Side-chain swaps in a nanobody against the phosphocarrier protein HPr

The target was HPr from Eubacteriales, a small protein that relays phosphoryl groups during bacterial sugar uptake.

Target sequence: MKQFEFALQNEHGLHARPAGLFIQTCNKFQSAVSLYKADQKYNGKSMLGILKMAASKGDVIRVEVEGTDESDAIAEIKVLIHSNFGE

Starting nanobody: QVQLVESGGGLVQAGGSLKVSCAASGRTSSIDAMAWFRQAPGKEREFVSGIWKPGTARYADSVKGRFTISRDNTKNTVSLQMDSLKPEDTAVYYCAASLKIPDSISDPDDYGYWGQGTQVTVSS

Computed backbone of the complex, before any changes:
Amino acid sequence: MKQFEFALQNEHGLHARPAGLFIQTCNKFQSAVSLYKADQKYNGKSMLGILKMAASKGDVIRVEVEGTDESDAIAEIKVLIHSNFGE
Amino acid sequence: QVQLVESGGGLVQAGGSLKVSCAASGRTSSIDAMAWFRQAPGKEREFVSGIWKPGTARYADSVKGRFTISRDNTKNTVSLQMDSLKPEDTAVYYCAASLKIPDSISDPDDYGYWGQGTQVTVSS
């Protein structure tokens, strides 16, 4: 299991477009992806889960990745987040 | 690729206030997180406060409510306002920066760039 935290930079949060890109990235991998905000757990491969998280700019989100391909998954997820989800 | 220079350390009486600052130069637009660590004589370096790029802050329990970290992206500086200072706050304060998302904002091993430190001394 690997994990990290980041602070969301996107002005309009994790709305459908950045959420969709995140799910697209995560779905390349067999590893489970979990997102945590304010001690609540959300499925990182679920559009409904990510939108329910209601993440806003400045929110700290913890990402957990667990699986046989977790090292490759976390690396690609970090690249997407570093690019502000393409925005 | 990034250089960090701390300033603002000095001698202050217990209960007083002091502000330390860290000026960053070089590839500063790539900095994802900055933090303050401190090291007292005979002790290990410890996390004081960290700040992610959008301005979200985290504090060690021992300084929460007394210290305020802030980041000025136009001047590429991070500052630590220290209020209600105690003799236990006496240490060399180090500025640190990471060009990638740290696994933990409080882990010194996640920071690739460090300043030289500035001495803060709190007298009783």

The site combined the target's strand residues Gln3 to Leu8, Gly58 and Val60, loop residues Gln9 and Lys57, and helix residues Ile74, Lys78, Ile81 and His82. Both chains are numbered sequentially, without an antibody numbering scheme. All structures and effects on binding here are a prediction model's estimates, and none was measured.

In the starting nanobody, Asp32 of CDR1 hydrogen-bonded to the target's His82. In CDR2, Trp52, Lys53, Pro54 and Thr56 covered the target's Ala7, Gln9, Gly58 and Val60, while Arg58 formed a salt bridge with its Glu5. In CDR3, Ile101 lay against the target's Phe4 and Ile81, and Asp103 paired with its Lys78. Every swap was made in the nanobody and judged against the parent sequence, meaning the best design so far.

The first round tried Lys53→Gln, which was predicted to bind more weakly. The CDR2 lysine had rested against the target's Gln9, and with glutamine the nanobody could not be placed reliably. The shorter, uncharged side chain may have lacked the reach or charge suited to this spot.

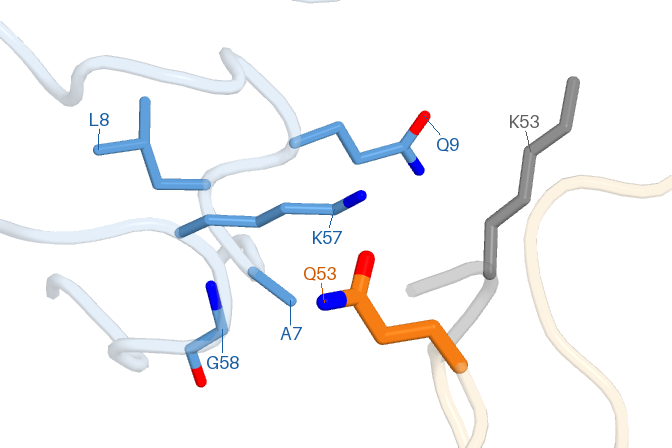
Lys53→Gln near the target's Ala7, Gln9 and Lys57, with the old side chain gray, the new one orange and target residues blue. Here and below, any dashes link polar atoms that lie close in one sampled model; the discussion ignores those that don't recur across predictions.

Next, Arg58→Phe/Asp103→Ser was predicted to be strongly deleterious. Arg58 had paired with the target's Glu5 and Asp103 with its Lys78. Neither replacement could form a salt bridge, and no dependable complex emerged, though this round could not divide the loss between the two.

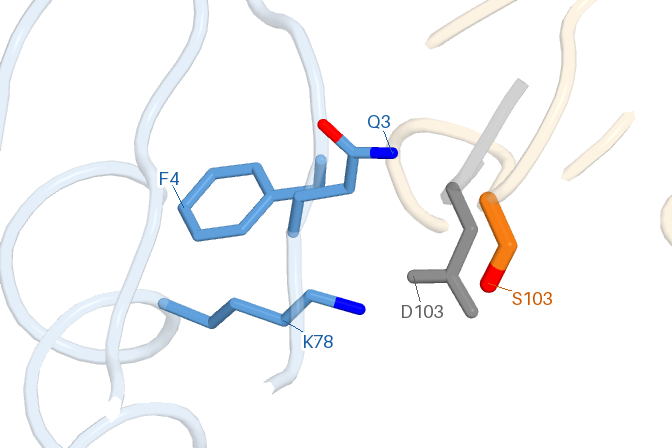
Asp103→Ser laid onto the parent's pose, beside the target's Gln3, Phe4 and Lys78.

Ile101→Val, in CDR3, was predicted to bind worse, and its position on the target was uncertain. Valine is one methylene smaller, so in this loop it perhaps fell short of the hydrophobic contact that isoleucine had made with the target's Phe4 and Ile81.

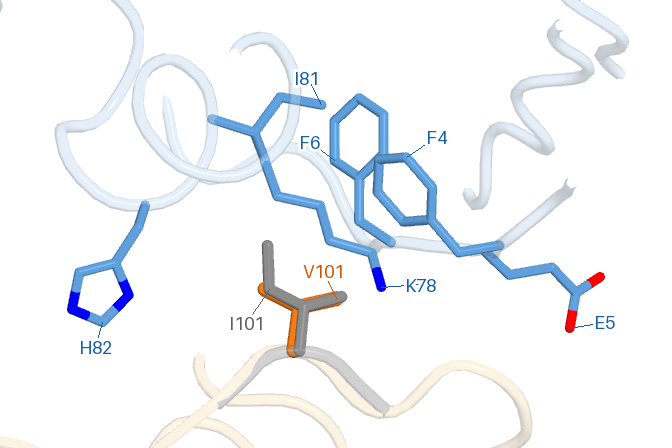
Ile101→Val among the target's Phe4, Lys78, Ile81 and His82.

With Lys53→Arg, the nanobody was predicted to bind more tightly. Arginine lay against the target's Gln9 just as lysine had, so the contacts offered no clear explanation. It kept the positive charge that glutamine had removed, and its broad guanidinium group may have suited the polar surface. This variant became the parent sequence.

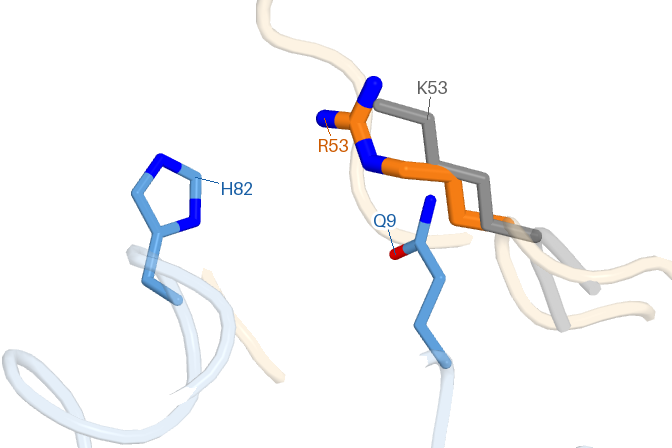
Lys53→Arg with the target's Gln9 and His82.

The following round, Trp52→Phe/Leu99→Met, was predicted to be very harmful and gave no trustworthy pose. Trp52 had covered the target's Ala7 and Val60, whereas Leu99 in CDR3 had only grazed its His82. The smaller ring might have left the strand surface poorly covered, but the methionine could also have contributed.

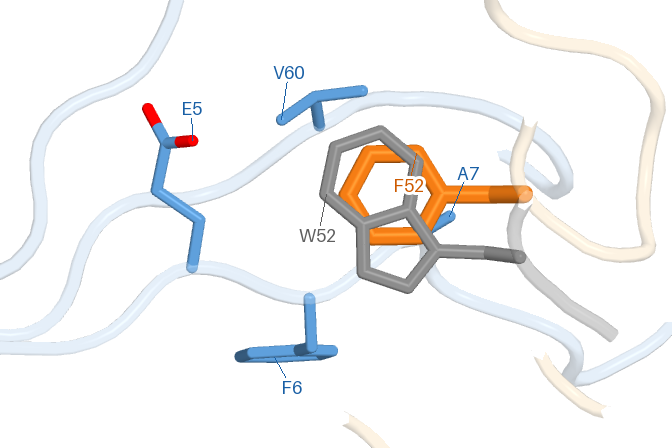
Trp52→Phe by the target's Glu5, Phe6, Ala7 and Val60.

Asp103→Ser on its own was predicted to bind far more weakly. Serine is too short and lacks the charge to reproduce the salt bridge with the target's Lys78, and the binding arrangement became uncertain. This swap alone was thus enough for a large predicted loss, leaving the separate effect of the earlier Arg58→Phe unknown.

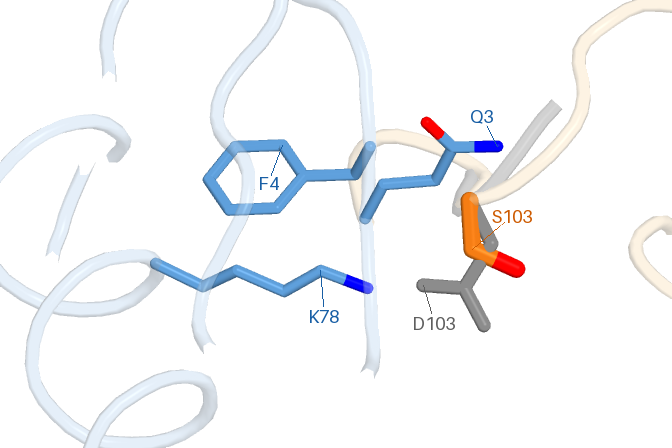
Asp103→Ser superimposed on the parent's pose, with the target's Gln3, Phe4 and Lys78.

Leu99→Gly/Ile101→Val was predicted to be beneficial. Glycine, like leucine, hardly met the target's His82. Val101 kept isoleucine's contacts with the target's Phe4 and Ile81 and its backbone hydrogen bond to Lys78, and now also nestled against Lys78 and His82. Elsewhere, the nanobody's Ser30 gained a backbone hydrogen bond to His82, its Trp52 reached Glu5, and its Arg53 hydrogen-bonded to Gln9.

Valine had been unfavorable in the starting sequence, so its effect evidently depended on the rest of the nanobody. Removing the leucine side chain may have let CDR3 settle closer to the helix, although glycine was not tested alone. Both swaps were carried forward.

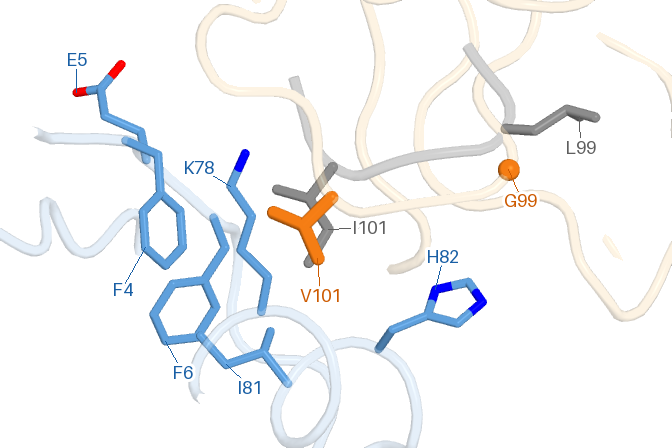
Leu99→Gly/Ile101→Val with the target's Phe4, Lys78, Ile81 and His82.

For Val101→Asn, the prediction was much weaker binding, with no reliable placement. Valine had sat among the target's Phe4, Ile81, His82 and Lys78, whose long stem is nonpolar. An amide there would probably give up contact with water without finding good hydrogen-bond partners.

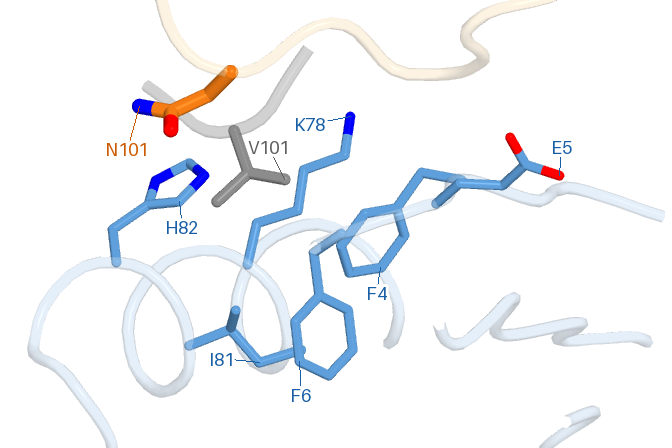
Val101→Asn among the target's Phe4, Phe6, Lys78 and Ile81.

Pro102→Arg/Asp103→Glu was predicted to bind far worse. Pro102 had brushed the target's Phe4, Glu5 and Lys78, next to the Asp103 salt bridge, and the variant had no well-defined pose. Glutamate kept the charge but lengthened the side chain, while arginine removed proline's backbone constraint and added a positive charge near the target's lysine. Either could have been responsible.

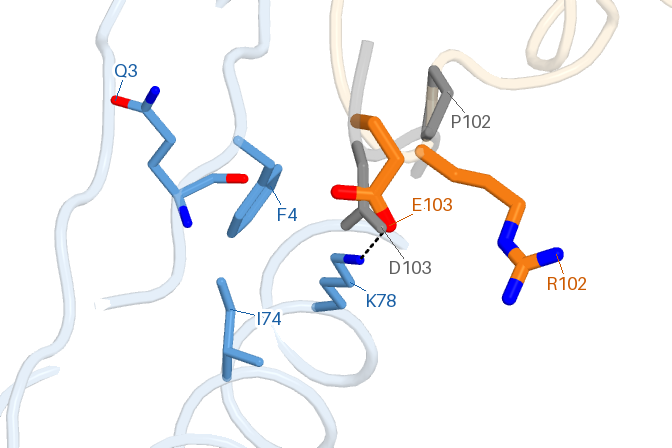
Pro102→Arg/Asp103→Glu near the target's Gln3, Phe4, Ile74 and Lys78.

Ala33→Val, in CDR1, was predicted to be helpful. Neither residue touched the target consistently, so direct contacts did not account for the gain. The larger side chain might have firmed up the nanobody's own packing next to Asp32. Val33 joined the parent sequence.

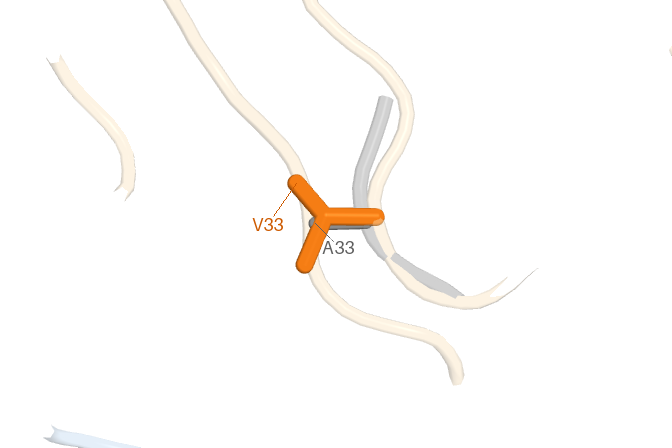
Ala33→Val, with no target residue close enough to be drawn.

Pro102→Asp was predicted to be highly deleterious. Although proline had made only glancing contact with the target's Phe4, Glu5 and Lys78, its replacement left the complex poorly defined. Variants with either charge here had now fared badly, consistent with the ring holding CDR3 in shape between Val101 and Asp103, though the arginine had come with a second swap.

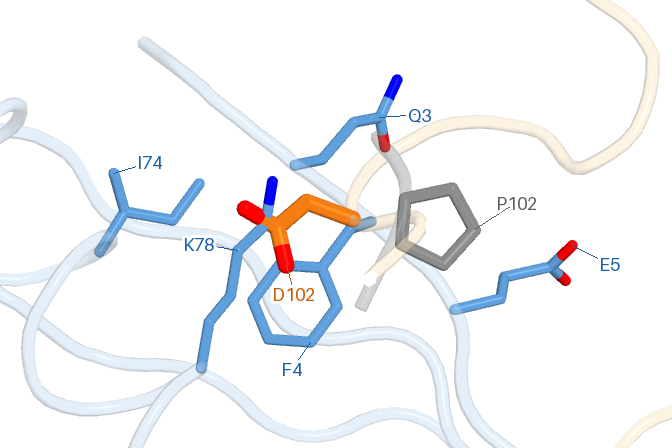
Pro102→Asp laid onto the parent's pose, near the target's Phe4, Glu5, Ile74 and Lys78.

After Val101→Thr, the nanobody was predicted to bind much more weakly. Threonine has nearly valine's shape, with a hydroxyl in place of one methyl. It touched the target's Phe4 and Phe6 but lost Lys78, Ile81 and His82, including the backbone hydrogen bond to Lys78. The nanobody's Ser30 and Asp32 also let go of His82, while its Thr56 gained contact with Val60. Matching the shape was apparently insufficient without a nonpolar surface.

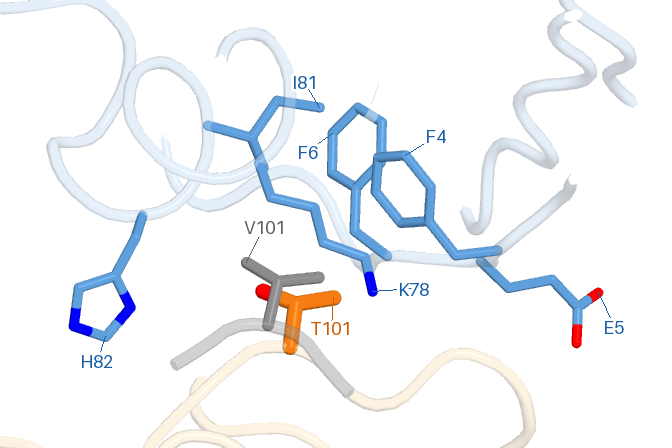
Val101→Thr with the target's Phe4, Phe6, Lys78, Ile81 and His82.

Restoring the original residue through Val101→Ile was predicted to be harmful. Isoleucine met the same target residues as valine and kept the backbone hydrogen bond to Lys78. However, the nanobody's Arg53 lost a hydrogen bond to the backbone of His82 that was present in the parent sequence. With Gly99 and the other accepted swaps in place, the extra bulk may have nudged the two proteins out of their best fit.

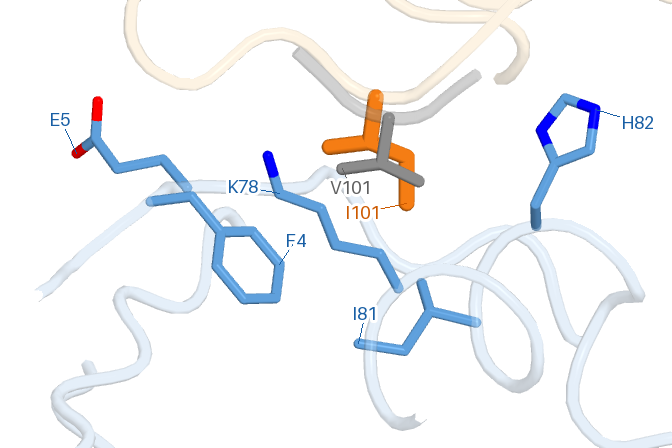
Val101→Ile beside the target's Phe4, Lys78, Ile81 and His82.

Gly99→Asn/Val101→Thr was predicted to bind much worse. Asn99 formed a backbone hydrogen bond to the target's His82, which glycine had only skimmed. Thr101 retained Phe4 and the backbone bond to Lys78 but stopped packing against the helix. As with threonine alone, the nanobody's Ser30 and Asp32 lost His82 and its Thr56 gained Val60. The new bond did not rescue the variant.

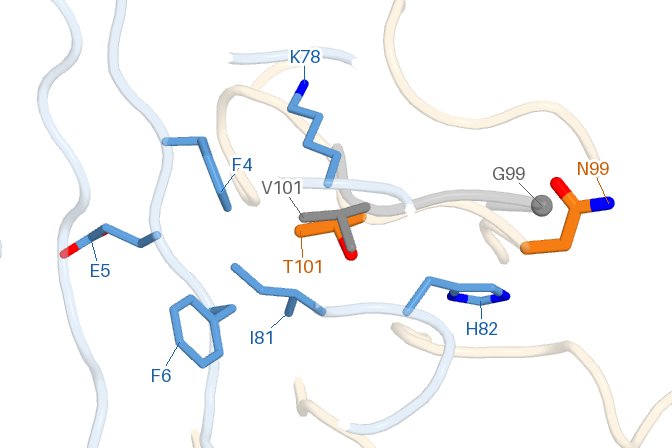
Gly99→Asn/Val101→Thr with the target's Phe4, Lys78, Ile81 and His82.

A large loss of binding was predicted for Pro54→Glu/Asp103→Asn, which could not be positioned with confidence. Pro54 had fitted against the target's Ala7, Gln9, Lys57 and Gly58, and glutamate replaced its compact ring with a flexible, charged chain. Asparagine kept aspartate's size but lacked the charge to pair with the target's Lys78. That was consistent with the serine result, but neither swap was isolated.

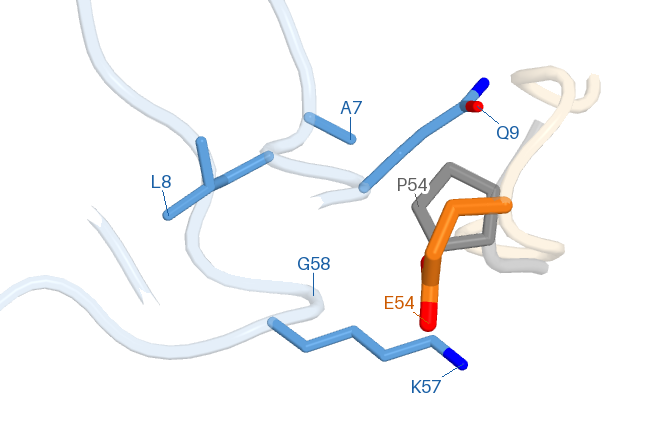
Pro54→Glu near the target's Ala7, Gln9, Lys57 and Gly58.

Asp32→Tyr/Val101→Ile was predicted to be very harmful. Asp32 had both leaned on and hydrogen-bonded to the target's His82, whereas tyrosine only brushed Phe6, Ala7, Gln9 and His82. Ile101 kept valine's contacts. The nanobody's Ser30 and Arg53 lost their hydrogen bonds to His82 and its Trp52 lost Phe6, although its Gly99 gained a backbone bond to His82 and its Thr56 reached Val60. Isoleucine alone had cost less, suggesting that the bulky tyrosine added to the damage.

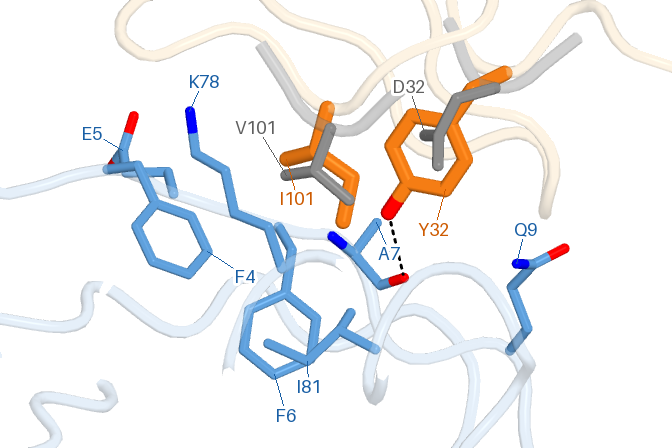
Asp32→Tyr/Val101→Ile with the target's Phe4, Phe6, Ala7, Gln9, Lys78 and Ile81.

The Gly99→Tyr variant was predicted to bind far more weakly. Tyr99 gained a backbone hydrogen bond to the target's His82, but the nanobody's Ser30 lost its own, and Asp32 and Val101 no longer pressed against that histidine. A large side chain here probably disturbed how CDR1 and CDR3 closed around it, trading a well-fitted patch for an isolated bond.

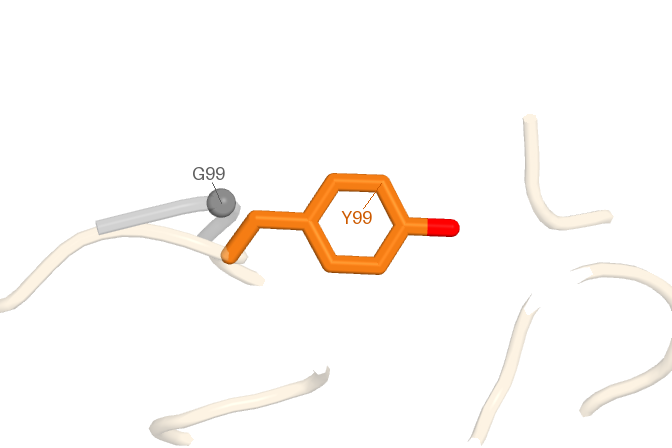
Gly99→Tyr, with no target residue near enough to appear.

Val101→Asp was predicted to be severely deleterious. Valine's contacts with the target's Phe4, Lys78, Ile81 and His82 gave way to an unresolved binding mode. Even with a lysine nearby, burying a carboxylate against this largely nonpolar patch was probably costly, in keeping with asparagine and threonine.

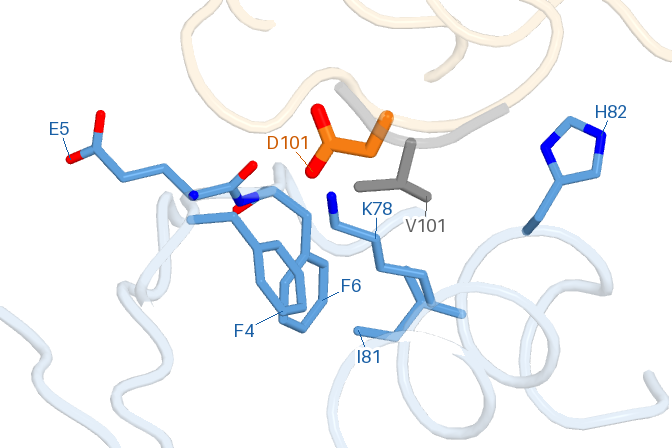
Val101→Asp overlaid on the parent's pose, among the target's Phe4, Lys78, Ile81 and His82.

The best design overall carried Ala33→Val/Lys53→Arg/Leu99→Gly/Ile101→Val. It was predicted to bind far more tightly than the starting nanobody, with a confidently modelled interface.

Final nanobody: QVQLVESGGGLVQAGGSLKVSCAASGRTSSIDVMAWFRQAPGKEREFVSGIWRPGTARYADSVKGRFTISRDNTKNTVSLQMDSLKPEDTAVYYCAASGKVPDSISDPDDYGYWGQGTQVTVSS

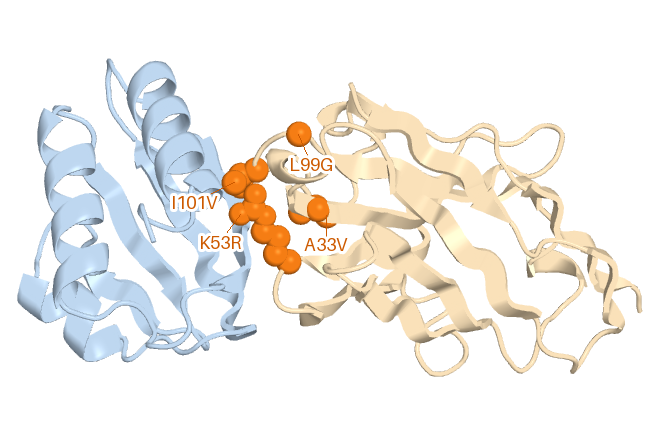
The whole final complex, with the target pale blue, the nanobody pale orange and the side chains that differ from the start as orange spheres.

For this target, the predictions favored a compact hydrophobic side chain against its Phe4, Lys78, Ile81 and His82. Valine at nanobody position 101 served best once Gly99 was present, while isoleucine had done better in the starting sequence. They also favored Asp103 opposite the target's Lys78, Pro102 in between, and a close fit around His82 from the nanobody's Ser30, Asp32 and Arg53. At position 53, by the target's Gln9, a long, positively charged side chain was preferred, and Val33 appeared to help indirectly.

Along the target's strands, the best model retained the nanobody's broad Trp52 ring over Glu5 to Ala7 and Val60, Pro54 and Thr56 by Gly58, and Arg58 paired with Glu5. Support for these was less direct, since they were changed only in combination or not at all. The predictions argued against polar or charged side chains at nanobody position 101, replacing Pro102, neutralizing Asp103, and adding bulk at position 99 or, probably, 32. New hydrogen bonds to the target's His82 did not pay when the surrounding fit was lost.